Q: The target is the ligand-binding protein SH3 from Enterobacteriaceae.

Target sequence: MKAVSYPLQTTVKVIRDYRSAYPDPLTIREGERAQISHCDLQWRGWIWVTLESGKAGWAPQQLFTPVSAHQGVCQQPYCAHELTVQTGEQLTVHQSLNGWYLAEKADGDLGWVPQEHVAPV

Starting nanobody, numbered sequentially along the chain: DVQLVESGGGLVQPGGSLRLSCAASGFTVRRSLMSWFRQAPGKEREFIGAIAPGSDRTYYADSEKGRFTISRDNSKNTLYLQMNSLRPEDTAVYYCAAGPRPSFTNDEMYKYWGQGTLVTVSS

Predicted complex (target, then binder):
Amino acid sequence: MKAVSYPLQTTVKVIRDYRSAYPDPLTIREGERAQISHCDLQWRGWIWVTLESGKAGWAPQQLFTPVSAHQGVCQQPYCAHELTVQTGEQLTVHQSLNGWYLAEKADGDLGWVPQEHVAPV
Amino acid sequence: DVQLVESGGGLVQPGGSLRLSCAASGFTVRRSLMSWFRQAPGKEREFIGAIAPGSDRTYYADSEKGRFTISRDNSKNTLYLQMNSLRPEDTAVYYCAAGPRPSFTNDEMYKYWGQGTLVTVSS
């Protein structure tokens, strides 16, 4: 009787190419203060944040502790870097937030990929 | 209902200028991230630039920096693309887009699109 084992859900396979041209993506340090905007047509769970440097971008709402209606403090390091991936590639998933995976390519490149572009192996 | 309507395209000689407009309804341009894209015949749709919500901060693709300027008129709820020093390779259908998922340079991530306006640069 041979045992059947199933892969852990920490590995996914790319089922549709995703390309990113996001130059100089937003990077936020733990404890960093940001201005928080709620925008028209905003995707659920994503907020537009602006750092004191003026750098801005989309970030997961869950990462911020509000200090006022329009300001928050980031509770962990965040980088908005996105992966460029090709169909058939395998990725290691580290985190799932708001329809995106934080994932790692075989070469160690770490970044975000839309969950609908991947599937469990 | 969200609508985006581009206008201002046409035939222009190399070295000329055009200003494209994107009239928006169903949302407030000032409170939205909005972008311009273009698609030349036989090519993939490419990012031109974006304007941030709540400010005049703009982002441009490296290839277009310096020739194109994005702006908006909040009283008219309208986005603009000023194009200068036009070249034959700028010939394309130009689109405005709104409602990005948490990426603004990838066209797959926008929910709302206009029908496009054709720009032809030819002598």

A: All structures and binding outcomes here are computed predictions, not measurements.

Q: Would S32N/E108D/M109F in the binder be expected to raise or lower binding?

A: Lower it greatly, most likely. N32 gains hydrogen bonds to target D40 and L41, but binder R31 loses its backbone pairing with D40. The shorter D108 gives up the salt bridge to target R16, and F109 loses methionine's contact with target W100. These losses may outweigh the gains.

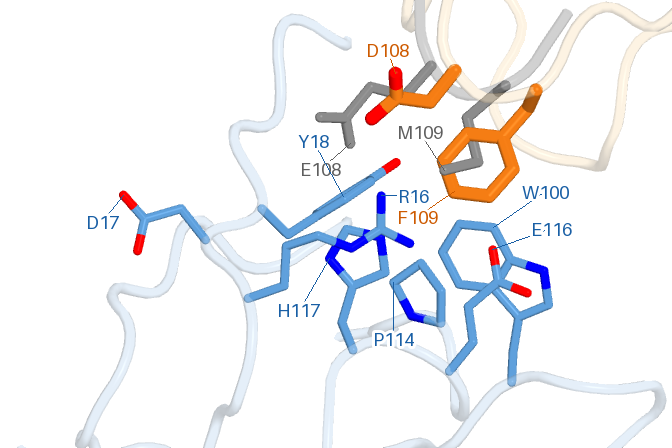
M109F and E108D, old side chains gray and new ones orange, with target residues including R16, Y18 and W100 in blue. Each close-up shows one of several predicted models, with close polar atoms joined by dashes; a bond that most other predictions lack is treated as absent in the text.

Q: Does T28M/R101V/P102W make the binder less effective?

A: Yes, it is predicted to be far less effective, with no reliable placement on the target. In the parent, T28 hydrogen-bonds to target D40, R101 pairs with target E116, and P102 nestles against target W46, W58 and W100. Lost polar groups or added bulk could be responsible.

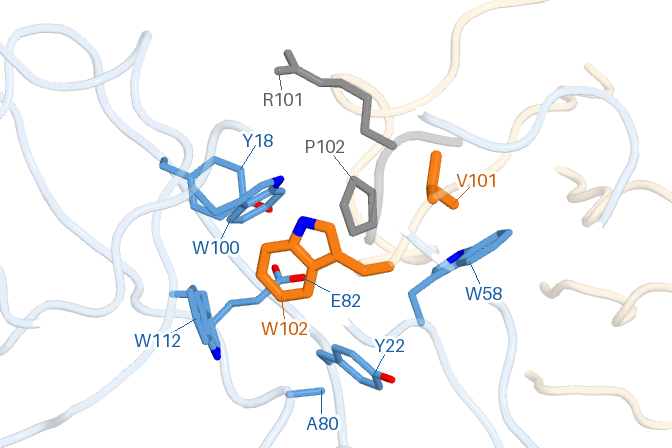
P102W and R101V overlaid on the parent's pose, with target Y22, W58 and W100.

Q: Does P53I/G99V hurt binding?

A: Yes, predicted binding falls sharply. In the parent, P53 in CDR2 rests on target C39 and W48, while G99 in CDR3 grazes target L41 and W43. Branched side chains might distort these loops, but the mutant's position is too uncertain to tell.

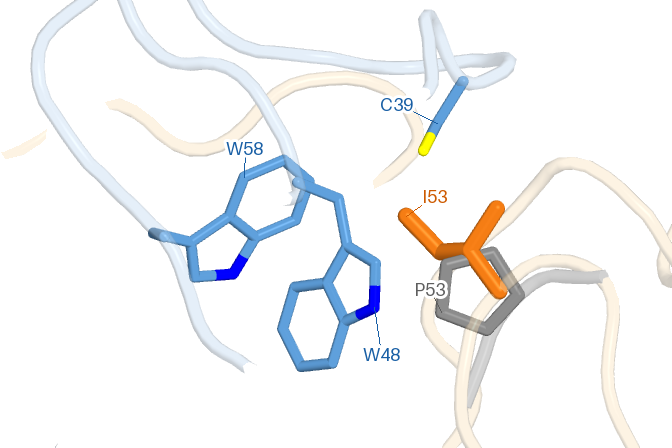
P53I superimposed on the parent's pose, with target C39, W48 and W58.

Q: Could F27M/R101Y/M109V weaken the interaction?

A: Yes, it likely weakens it greatly, and no dependable bound arrangement emerges. The parent's F27 lies against target D40 and L41, and its M109 against target Y18, W100 and P114. Valine may be too short for that surface, and tyrosine cannot reproduce R101's salt bridge to target E116.

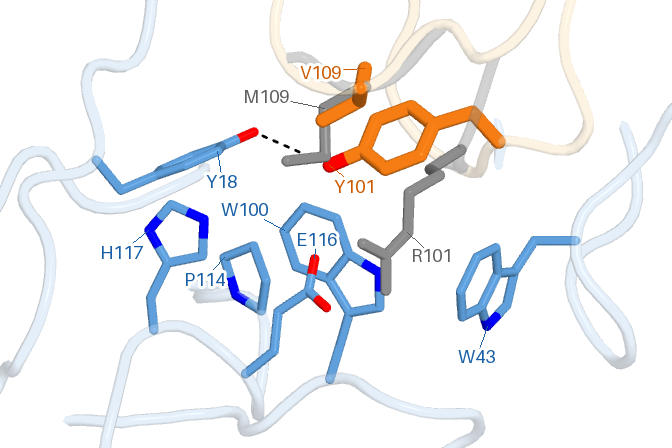
R101Y and M109V with target Y18, W43, W100 and E116.

Q: Is the P53W/E108R mutant a poorer binder than the parent?

A: Yes, a much poorer one by prediction. Its placement is unresolved, so any reason is an inference: tryptophan may crowd proline's seat on target C39 and W48, and R108 puts a positive charge where glutamate pairs with target R16.

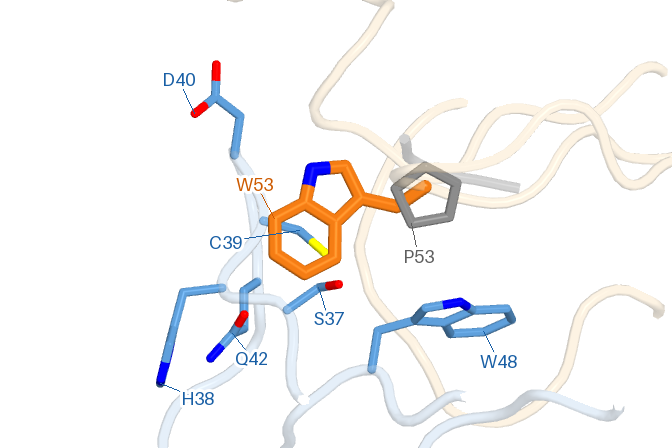
P53W laid over the parent's pose, with target S37, C39 and W48.

Q: Would L33A/N106D be expected to raise or lower binding?

A: Lower it, most likely by a wide margin. Alanine loses L33's packing on target W48 and only brushes W58. D106 stays against target Y18 but trades a hydrogen bond with the target's R19 backbone for one with its H117. Binder S103 also loses its bond to target E82.

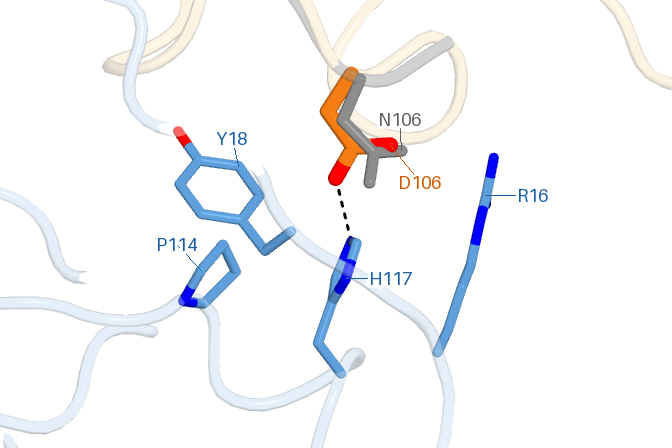
N106D, with the parent overlaid on the mutant's pose, beside target R16, Y18 and H117.

Q: Does G54F/P100A/F104W render the binder less effective?

A: No, it is predicted to be more effective, and becomes the parent. F54 reaches target S37, where glycine has no stable contact. A100 exchanges proline's packing on target W58 for a backbone hydrogen bond to target W43, and the ring at 104 moves from target Y22 and W48 to W58. In CDR1, S32 gains a hydrogen bond to target D40 while T28 loses one. Added aromatic surface may help, though no single replacement can be credited.

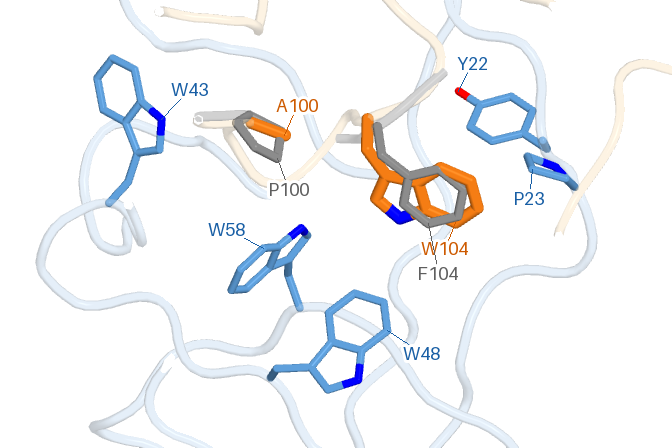
F104W and P100A with target Y22, W43, W48 and W58.

Q: Does L33F/G99R/E108R hurt binding?

A: Yes, it hurts modelled binding. F33 extends leucine's packing on target W48 to include W58, and R99 adds packing on target L41 and W43. However, R108 loses glutamate's salt bridge to target R16 and hydrogen bond to target H117. That charge reversal plausibly costs more than the packing returns.

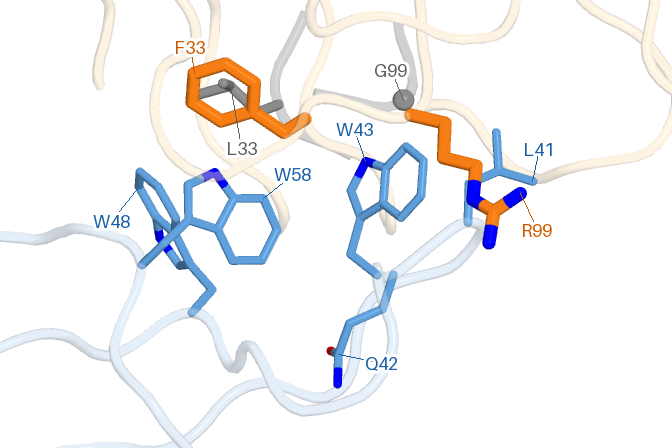
G99R and L33F with target L41, W43, W48 and W58.

Q: Could P53I/Y112G weaken the interaction?

A: Yes, it is expected to weaken it severely. I53 keeps target W48 but leaves C39 for W58, and glycine removes the ring that binder Y112 lays on target L41. Losing that cover or proline's rigidity could explain the drop.

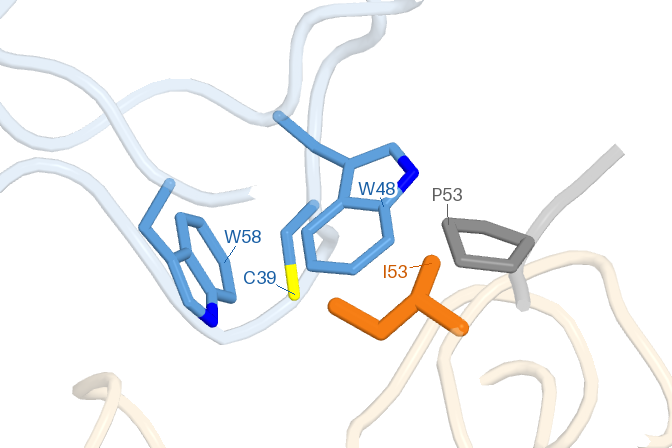
P53I with target C39, W48 and W58.

Q: Is P53W/W104F a poorer binder than the parent?

A: Yes, far poorer in the prediction. W53 retains target C39 and W48 and adds S37, while the ring at 104 shifts from target W58 to Y22. Other CDR3 residues gain packing too, so the contacts do not explain this result.

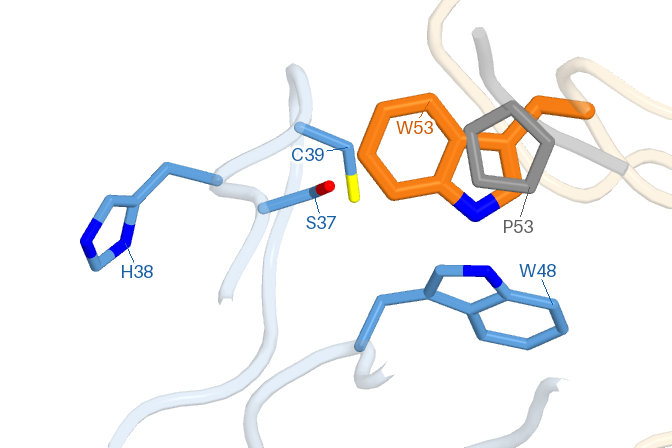
P53W with target S37, H38, C39 and W48.

Q: Would F27L/Y59F/E108D be expected to raise or lower binding?

A: Lower it, most likely. L27 still packs against target L41, and F59 loses only glancing contact with target W48 and A56. The clearest loss is at 108: aspartate keeps the charge but scarcely reaches target R16 and H117, suggesting that glutamate's length matters.

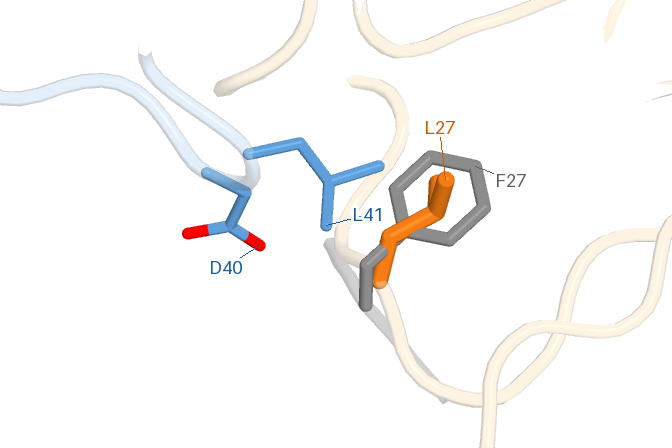
F27L with target D40 and L41.

Q: Does F27W/T28N/M109F make the binder less effective?

A: Yes, it is computed to be less effective. W27 adds packing on target D40, N28 preserves the backbone bond to that residue, and F109 adds target P114 to Y18 and W100. Binder T105 swaps its hydrogen bond to target A21 for packing. These changes offer no clear cause.

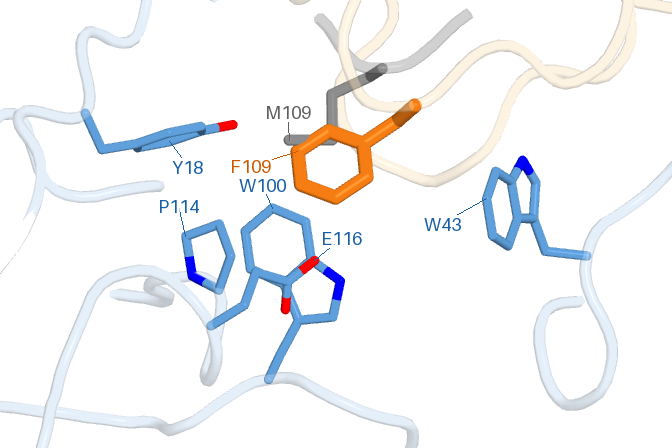
M109F with target Y18, W100 and P114.

Q: Does L33F/T105R hurt binding?

A: No, it is predicted to help, and this mutant becomes the parent. F33 spans target W48 and W58, whereas leucine meets only W48. R105 lies against target A21 and P23, replacing threonine's hydrogen bond to the A21 backbone. Binder P102 shifts from target W100 to Y22 and W58. A ring at 33 plausibly suits the tryptophans, which would implicate its companions in the earlier L33F/G99R/E108R decline, but R105 may also contribute here.

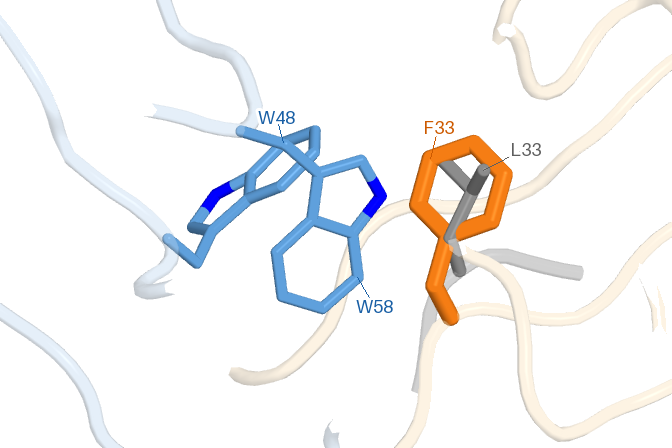
L33F with target W48 and W58.

Q: Could R57T/S103G/R105S weaken the interaction?

A: Unlikely; it is expected to strengthen it, and all three replacements carry forward. Neither residue at 57 holds a lasting contact. G103 gives up serine's packing on target Y22 but still bonds to target E82, through its backbone. S105 merely skims target A21, losing arginine's packing. Meanwhile binder P102 regains target W100, and N106 regains target Y18 and the R19 backbone, so smaller residues may let CDR3 settle better.

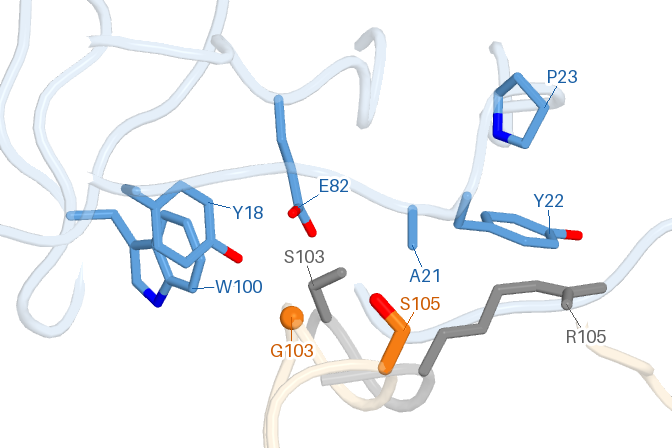
S103G and R105S with target A21, Y22, P23 and E82.

Q: Is A52V/Y59L/W104E a poorer binder than the parent?

A: Yes, it is predicted to be far poorer, without a trustworthy bound structure. In the parent, A52 sits against target W48, Y59 lightly touches target W48 and A56, and W104 now rests on target Y22. Valine may crowd this patch, and a charged glutamate probably suits it poorly.

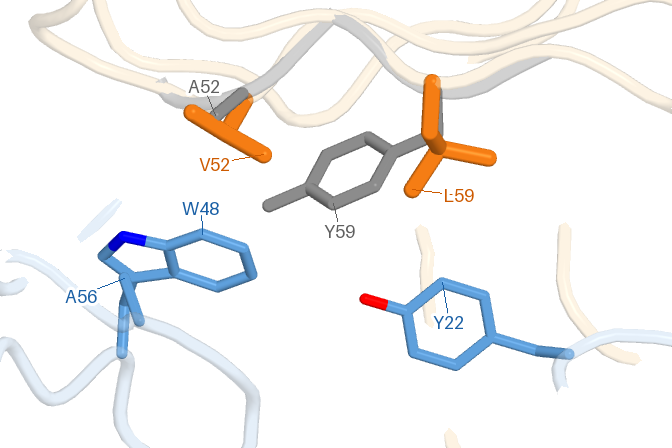
Y59L and A52V placed on the parent's pose, with target Y22, W48 and A56.

Q: Would P102F/W104F/M109V be expected to raise or lower binding?

A: Lower it, most likely. F102 keeps proline's partners and adds target A80, E82 and W112, while F104 stays on target Y22. V109 makes a backbone bond to target W43 but abandons methionine's packing on target Y18, W100 and P114. Binder R101 loses its salt bridge, and N106 its hydrogen bonds to target Y18 and R19. Extra contact at one spot seems not to repay losses along the loop.

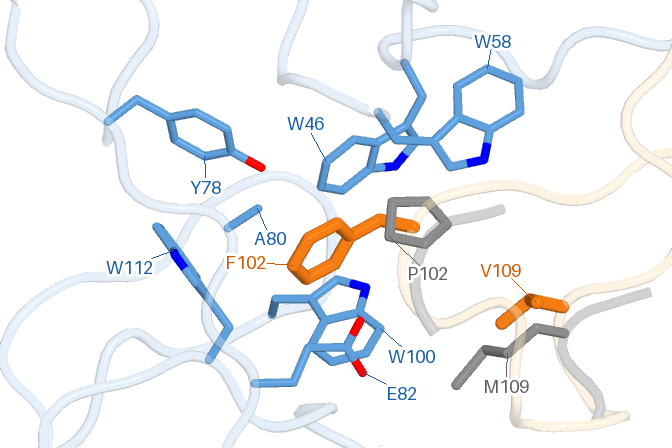
P102F and M109V with target W46, W58, E82 and W100.

Q: Which design is best overall?

A: The one carrying L33F/G54F/R57T/P100A/S103G/F104W/T105S, predicted to bind far better than the start, with a confidently modelled interface.

Its sequence: DVQLVESGGGLVQPGGSLRLSCAASGFTVRRSFMSWFRQAPGKEREFIGAIAPFSDTTYYADSEKGRFTISRDNSKNTLYLQMNSLRPEDTAVYYCAAGARPGWSNDEMYKYWGQGTLVTVSS

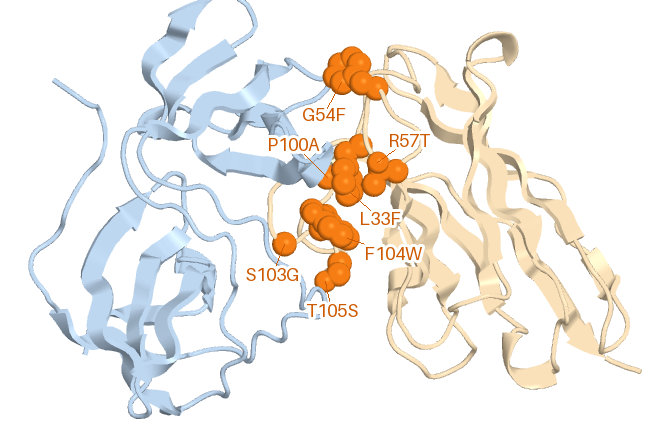
The final complex, target pale blue and binder pale orange, with side chains that differ from the start as orange spheres.

Q: What does this target want from a binder?

A: The predictions favor nonpolar packing on its aromatic surface, bordered by polar anchors. Binder rings suit position 33 on target W48 and W58, 54 on target S37 and C39, 104 on target Y22, and 27 and 112 on target L41. Compact A52, P53 and P102 fit against the target's tryptophans, and flexible M109 covers target Y18, W100 and P114.

The favored anchors pair binder R31 with target D40, R101 with target E116, and E108 with target R16. Binder N106 adds hydrogen bonds to target Y18 and R19, and small residues at 103 and 105 appear to suit that loop.

Because replacements come in groups, individual effects remain inferences. Still, the predictions disfavor every mutant that enlarges P53 or P102, shortens E108 or reverses its charge, or replaces F27, R101 or M109. Extra contact alone is a poor guide to predicted binding, especially when it comes at the cost of a salt bridge.